The target was an HPt domain-containing protein from Oxalobacteraceae.

Target sequence: MATVQPADQQFFARLAELNEKFAARLPSTMERLAALSQQLERAGEPGFDVAPAAGEVQAMLHTLAGSAATFGFRGLGHHARLLEQRLRVLRAFDVVAATEWQAWRAELDEYVRVAHRDPKSLG

Starting antibody Fv, with heavy (HC) and light (LC) chains each numbered sequentially: VH: QVQLQQSGAELVRAGSSVKMSCKASGYTFTNHYMNWVKQRPGQGLEWIGYIYPKNDVTSYNEKFKGKTTLTVDRSSSTAYMQLRSLTSEDAAVYFCARQGQKLVKAIVGWLDSWGQGTTLTVSS VL: DIQMTQTTSSLSASLGDRVTISCRASQDVDGNLNWYQQKPDGTVKLLIYYASNLHSGVPSRFSGSGSGTDYSLTISNLEHEDIATYFCQQSDAHPYTFGGGTKLEIK

In silico complex, binder last:
């Protein structure tokens, strides 16, 4: 039976603290994503500028994708990456139909709902 | 004009349950989290939790899990809070409060409109 | 939980004075600090959101400042209507938490 060294115990305690701080702030991240999703309600309509809200969503998804696994939220990060990748595709075209924007937004809204309720349930 | 009209004062026997309401008007009910806050006599404010009317997602202060249930009726733009197994510690004024949001910076979490409060008295 | 501390629970001042109410968070809240006024009749109103933004309809004699863990609400040119209890609140992390309040009285 292997013994745990004192330095290892301090490391695991600090890691647990960081995980708790990350988890405590996730609701605020999901509140922000929900607000940004509202701003994209008219995405794909003539004259509507998606760039400010879409850019902020992409940055937030990128951060989640890059960091969530480190704090024990592997599924949360994986699905954030998938949503970010699809957003990058939508943003690469000059014209995207409202139906395509709203399909992606529905997936974002479902991600936010599930992640807000239970961030570990995403697998 | 944003208004949150709360139900009237309640006098309820210890051990029973109560359900109070918060009717919203003047804005799109499904676009804002609805928060609930407790204030005991002569005391500060405690955040109970919130519900997002669009999808029924709730978040509770751990202290109030098991004590409270938050729901909404979207068709009447009304939020509800149920308190169960009442004790003297539950006697307080309860506020509903709409969560604000700033679209430009996407900042959230302040409570920009408050109901008038519902006073709960618990009898033994 | 993030503890919010208002060390001054009661404050007495004269009409026309300038007062500052302090609020300290137990950890950095990244400017997610809001201020509320509760009048003697129990009504609660938002004054300041995100540390320094004045809510619509709030008199300009109210201002907020601070960053990190230390925040302040300043009321200039006190008026009788400013008799109230003032609460800070952090919205950086769940659960949202409030300071204990600072009751302002006018001499």

All structures and changes in binding were predicted computationally, and none was confirmed by measurement.

## Variant 1: HC position 106

HC Ala106→Gly removed a CDR-H3 methyl group that rested against target Leu36. The predicted outcome was a loss of binding. Gly106 formed a backbone hydrogen bond to target Arg32, and HC Leu103 took up contact with Leu36, but these apparently did not offset the lost methyl or glycine's added flexibility.

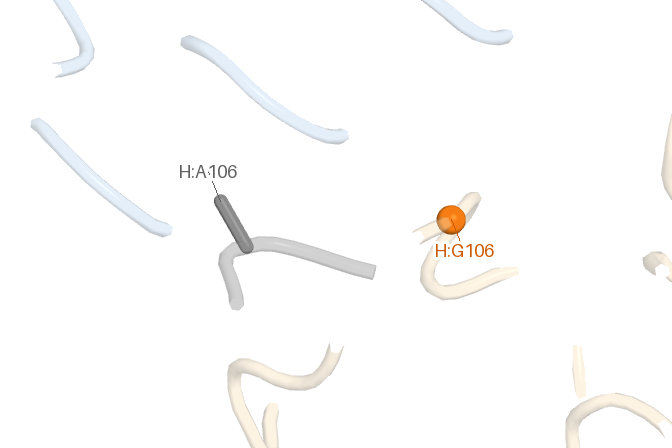
HC Ala106→Gly with the old binder laid onto the new pose, in colours used throughout: old side chain gray, new orange and target residues blue (none close enough to draw here). Only one of the repeated predictions is pictured each time, with dashes for its possible hydrogen bonds; the discussion ignores those that don't recur across predictions.

## Variant 2: HC position 105

HC Lys105→Gly replaced a CDR-H3 lysine that only grazed target Glu56. The variant was predicted to fall far short of the parent sequence, the best design so far. No reliable complex emerged, which so faint a contact did not explain.

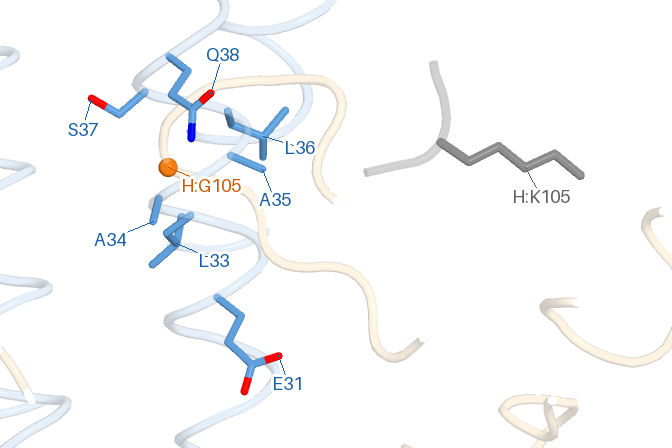
HC Lys105→Gly laid onto the earlier pose, near target Glu31 and Leu33 to Gln38.

## Variant 3: HC positions 103, 106 and 111

HC Leu103→Ser + Ala106→Gly + Leu111→Phe altered CDR-H3, where Leu103 lay against target Gln39 with a backbone hydrogen bond, Ala106 met target Leu36, and Leu111 had no stable contact. The combination was predicted to benefit binding and became the parent sequence.

Ser103 kept both Gln39 interactions, Gly106 merely brushed target Arg32, Leu36 and Gln39, and Phe111 made no lasting contact. LC Ser91 lost its backbone hydrogen bond to target Ser28. These contacts did not account for the gain. Since Gly106 alone had been unfavorable, the effect may have involved loop shape, but no single mutation could be credited.

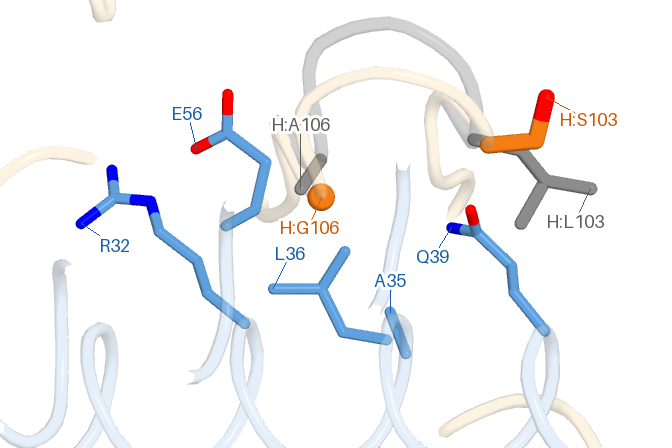
HC Leu103→Ser + Ala106→Gly with target Arg32, Ala35, Leu36, Gln39 and Glu56.

## Variant 4: HC position 57, LC positions 91 and 93

HC Val57→Leu + LC Ser91→Asn + LC Ala93→Ser changed a CDR-H2 residue lying against target Arg113 and His116, and two CDR-L3 residues that respectively skimmed target Ser28 and rested on Ala24. Predicted binding was weaker than for the parent sequence.

Leu57 contacted His116 and Arg117, while Asn91 and Ser93 kept their predecessors' contacts. LC Tyr96 gained a hydrogen bond to Ser28, but HC Tyr33 lost contact with His116. The larger leucine may have disturbed this patch, although its effect was not isolated.

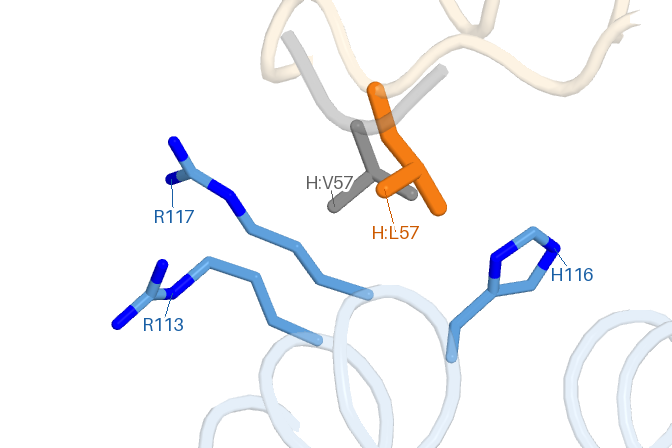
HC Val57→Leu with target Arg113, His116 and Arg117.

## Variant 5: HC position 52

HC Tyr52→Lys replaced a CDR-H2 ring that covered target Ala34 and hydrogen-bonded to Gln38. The computed result was a large loss of binding, with no dependable pose. A flexible, charged chain probably could not supply both a flat nonpolar surface and a well-placed hydroxyl.

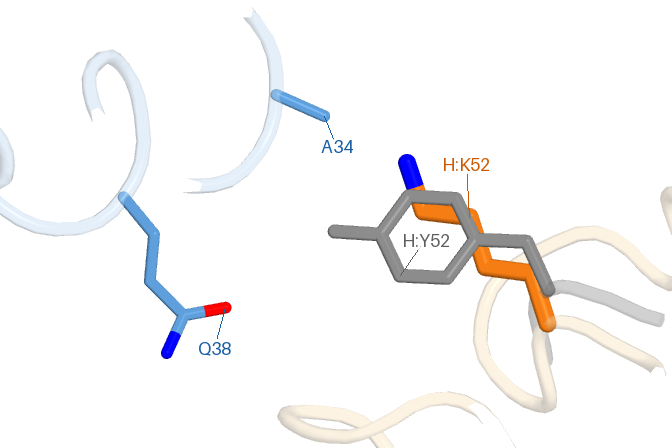
HC Tyr52→Lys with target Ala34 and Gln38.

## Variant 6: LC position 30

LC Asp30→Glu lengthened a CDR-L1 residue with no persistent target contact. The variant roughly matched the parent sequence in predicted binding and was not retained. Glu30 formed a salt bridge with target Arg25, perhaps adding little because LC Asp92 already paired with that charge.

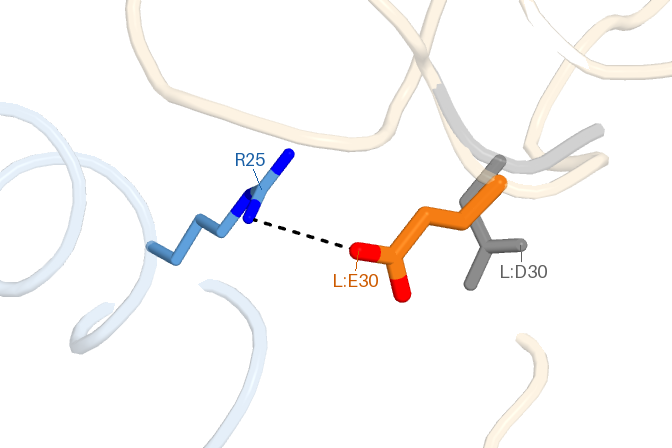
LC Asp30→Glu with target Arg25.

## Variant 7: LC position 96

LC Tyr96→Trp exchanged a CDR-L3 residue that hydrogen-bonded to target Glu31. It was predicted to be highly detrimental, and the complex could not be modelled with confidence. The bulkier indole may have crowded the site without reproducing the hydroxyl's reach.

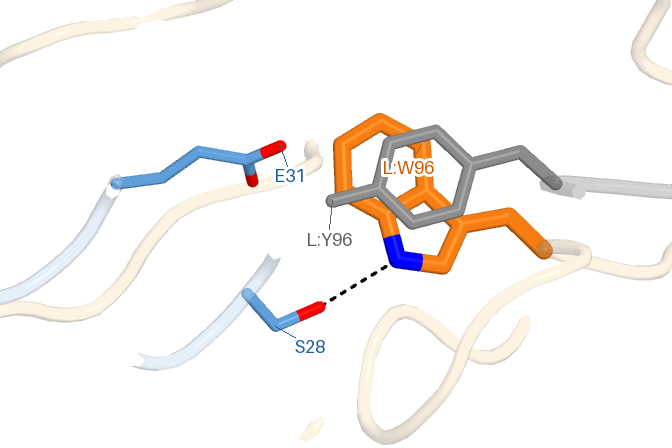
LC Tyr96→Trp with target Ser28 and Glu31.

## Variant 8: LC position 92

LC Asp92→Glu extended a CDR-L3 residue that lay against target Arg25, formed a salt bridge with it and made a backbone hydrogen bond to Ser28. Relative to the parent sequence, modelled binding was weaker. Glu92 preserved the Arg25 interactions, but the Ser28 bond disappeared, as did the backbone bond between LC Asp28 and Arg25. Side-chain length therefore seemed to matter even with charge conserved.

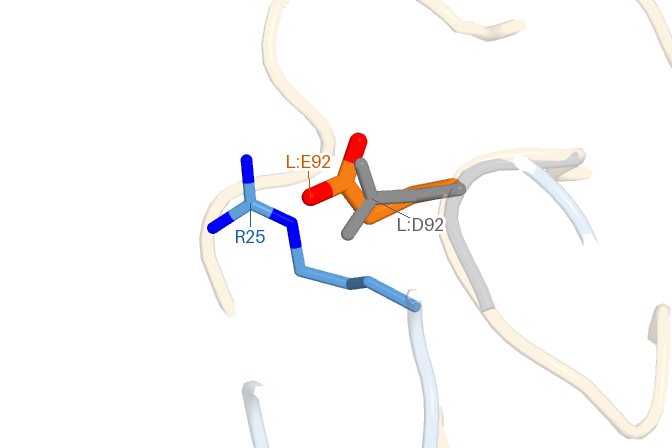
LC Asp92→Glu with target Arg25.

## Variant 9: HC positions 31, 99 and 104

HC Asn31→His + Gln99→Arg + Val104→Leu enlarged three residues. Asn31 in CDR-H1 contacted target Gln38 and made a backbone hydrogen bond to it. In CDR-H3, Gln99 hydrogen-bonded to target Glu31, and Val104 lightly touched target Leu36, Gln39 and Glu56.

The predicted outcome was a severe loss of binding, without a credible pose. Arginine might have been too large despite complementing Glu31 in charge, but any of the mutations could have been responsible.

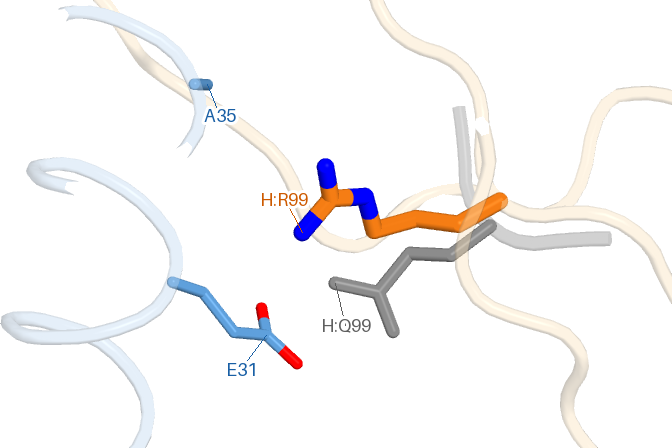
HC Gln99→Arg with target Glu31 and Ala35.

## Variant 10: HC position 33

HC Tyr33→Asn removed a CDR-H1 ring set against target Glu31 and His116. The variant greatly underperformed the parent sequence in the prediction, and its placement was uncertain. Asparagine was probably too small to span both residues.

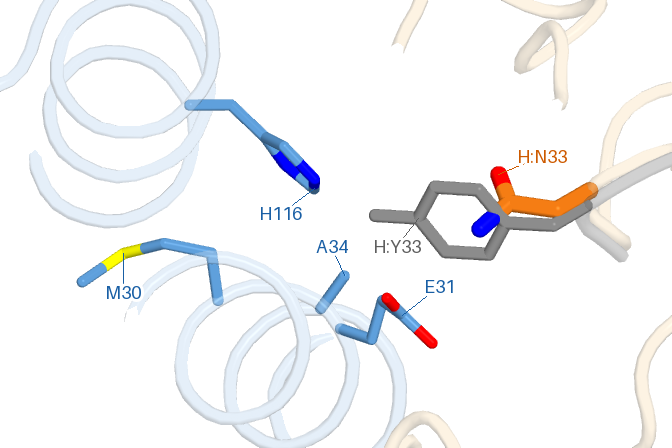
HC Tyr33→Asn laid onto the earlier pose, with target Met30, Glu31, Ala34 and His116.

## Variant 11: LC position 96

LC Tyr96→Lys put a positive charge in place of the hydrogen-bond donor to target Glu31. It was predicted to be beneficial and was carried forward as the new parent sequence. Lys96 formed a salt bridge with Glu31, and LC Ser91 regained its backbone hydrogen bond to target Ser28. Together with the tryptophan result, this suggested that the site favored a slender, charged donor over aromatic bulk.

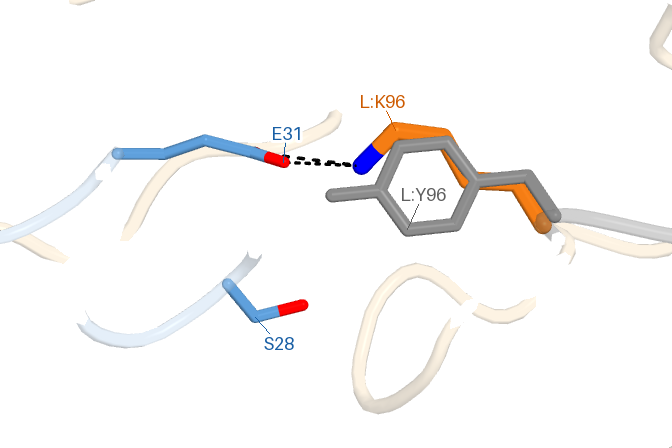
LC Tyr96→Lys with target Ser28 and Glu31.

## Variant 12: HC position 105

HC Lys105→Gly was introduced into the current parent sequence, where the lysine marginally contacted target Leu36 and Glu56. Predicted binding was far weaker, again with no reliable complex. The contacts offered little explanation, though lysine may have supported the loop's conformation or attracted Glu56 at a distance.

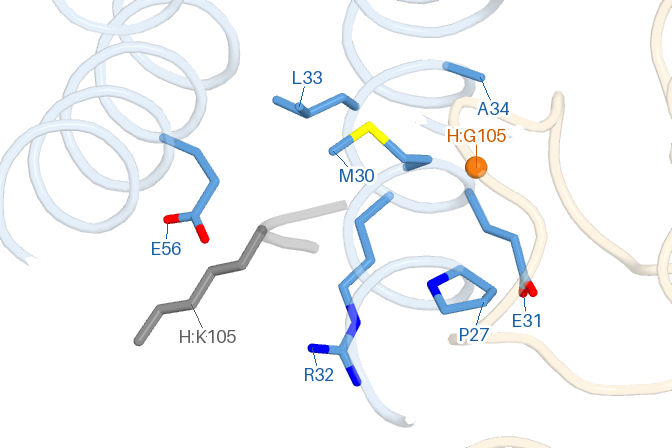
HC Lys105→Gly laid onto the earlier pose, with target Pro27, Met30 to Ala34 and Glu56.

## Variant 13: HC positions 33, 50 and 57

HC Tyr33→Met + Tyr50→Lys + Val57→Leu changed three neighbors of target His116. Both tyrosines lay against it and target Glu31, with Tyr50 in CDR-H2 hydrogen-bonding to each, while Val57 also met target Arg113. The modelled outcome was a large loss of binding, and no trustworthy pose was found. Losing the Tyr33 ring was one plausible cause, but the mutations could not be separated.

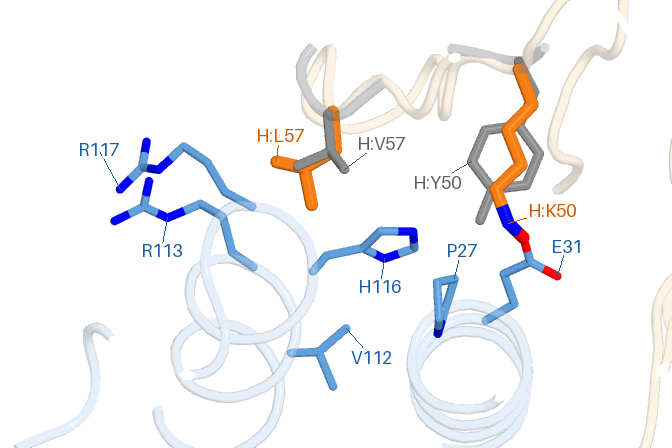
HC Tyr50→Lys + Val57→Leu with target Pro27, Glu31, Val112, Arg113, His116 and Arg117.

## Variant 14: HC positions 33 and 101, LC position 30

HC Tyr33→Thr + HC Gln101→Tyr + LC Asp30→Tyr replaced the ring against target Glu31 and His116, a CDR-H3 glutamine that covered target Ala35 and hydrogen-bonded to Gln38, and an aspartate now grazing target Arg25. The variant was predicted to perform far below the parent sequence.

Thr33 held no stable contact, Tyr101 kept only the Gln38 bond, and Tyr30 settled against Arg25. HC Gln99 and LC His94 both lost their hydrogen bonds to Glu31, suggesting that the combination disrupted the network around that residue.

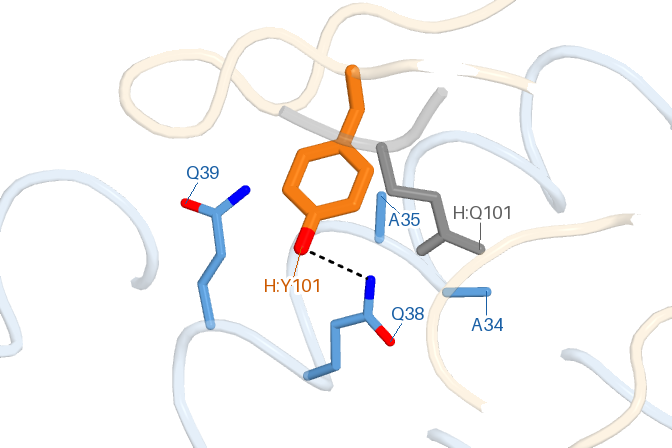
HC Gln101→Tyr with target Ala34, Ala35, Gln38 and Gln39.

## Variant 15: HC position 57, LC positions 28 and 30

HC Val57→Thr + LC Asp28→Ser + LC Asp30→Asn altered the valine against target Arg113 and His116 and two CDR-L1 aspartates at the fringe of target Arg25. The combination was predicted to be strongly detrimental and gave no convincing pose. Reduced negative charge near Arg25, added polarity at HC position 57, or both may have contributed.

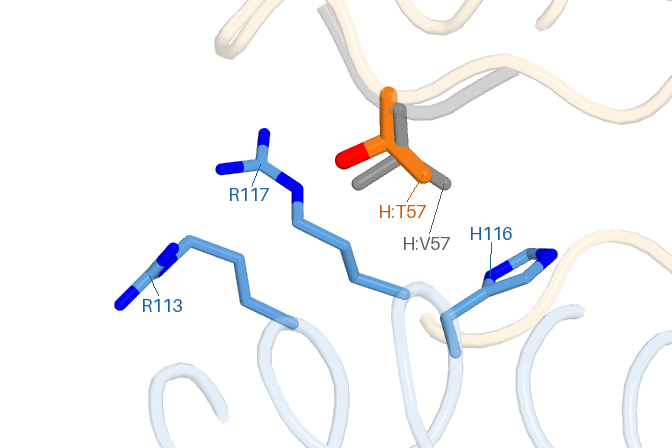
HC Val57→Thr laid onto the earlier pose, with target Arg113, His116 and Arg117.

## Variant 16: HC position 50

HC Tyr50→Ser removed a ring that both contacted and hydrogen-bonded to target Glu31 and His116. Predicted binding was about equivalent, and the parent sequence was kept. Ser50 scarcely reached Glu31, so the contacts did not explain this tolerance, although other binder residues around Glu31 may have sufficed.

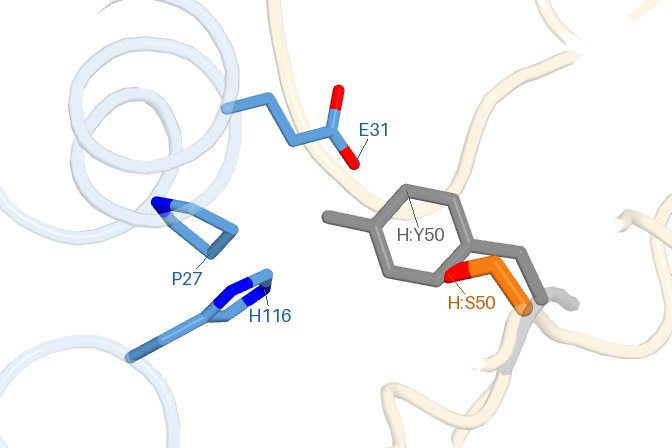
HC Tyr50→Ser with target Pro27, Glu31 and His116.

## Variant 17: HC position 102

HC Lys102→Gln neutralized a CDR-H3 residue without a lasting target contact. No real change in binding was predicted, and the mutation was not adopted. Gln102 likewise left the target unengaged, consistent with a position outside the interface.

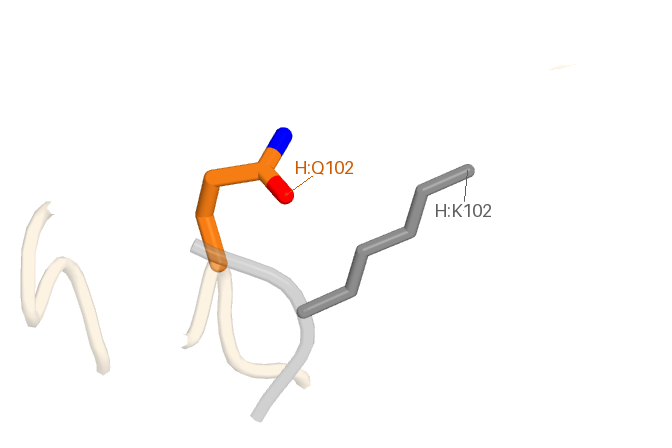
HC Lys102→Gln, with no target residue close enough to draw.

## Final design and target preferences

The best design was variant 11, carrying HC Leu103→Ser + Ala106→Gly + Leu111→Phe and LC Tyr96→Lys. It had a confidently modelled interface and was predicted to bind far better than the starting antibody.

Final sequence: VH: QVQLQQSGAELVRAGSSVKMSCKASGYTFTNHYMNWVKQRPGQGLEWIGYIYPKNDVTSYNEKFKGKTTLTVDRSSSTAYMQLRSLTSEDAAVYFCARQGQKSVKGIVGWFDSWGQGTTLTVSS VL: DIQMTQTTSSLSASLGDRVTISCRASQDVDGNLNWYQQKPDGTVKLLIYYASNLHSGVPSRFSGSGSGTDYSLTISNLEHEDIATYFCQQSDAHPKTFGGGTKLEIK

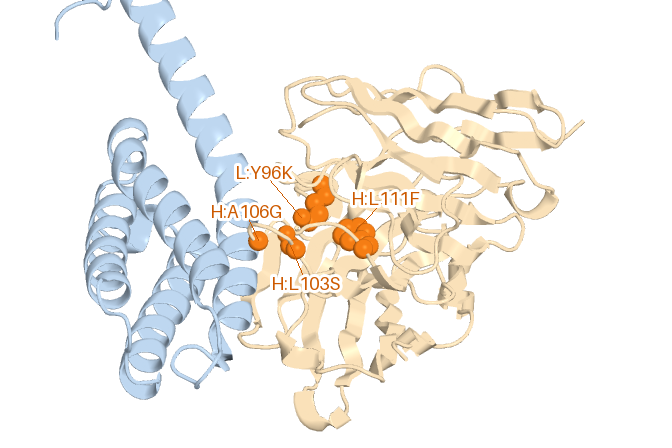
The final complex, with the target pale blue, the binder pale orange and side chains differing from the start as orange spheres.

The predictions favored surrounding target Glu31 with hydrogen-bond donors, including HC Gln99, LC His94 and especially the positively charged LC Lys96. They favored tyrosine at HC position 33, against target Glu31 and His116, and at HC position 52, against target Ala34 and Gln38. Target Arg25 was better served by aspartate than glutamate at LC position 92. HC Lys105 appeared important despite its sparse contacts, and HC Val57 was worth keeping against target Arg113 and His116, though it was never changed alone.

HC positions 50 and 102 and LC position 30 each tolerated a substitution without predicted gain. The predictions argued against replacing HC Tyr33 or Tyr52, placing tryptophan at LC position 96, and introducing glycine at HC position 105, or at 106 without the accompanying CDR-H3 mutations.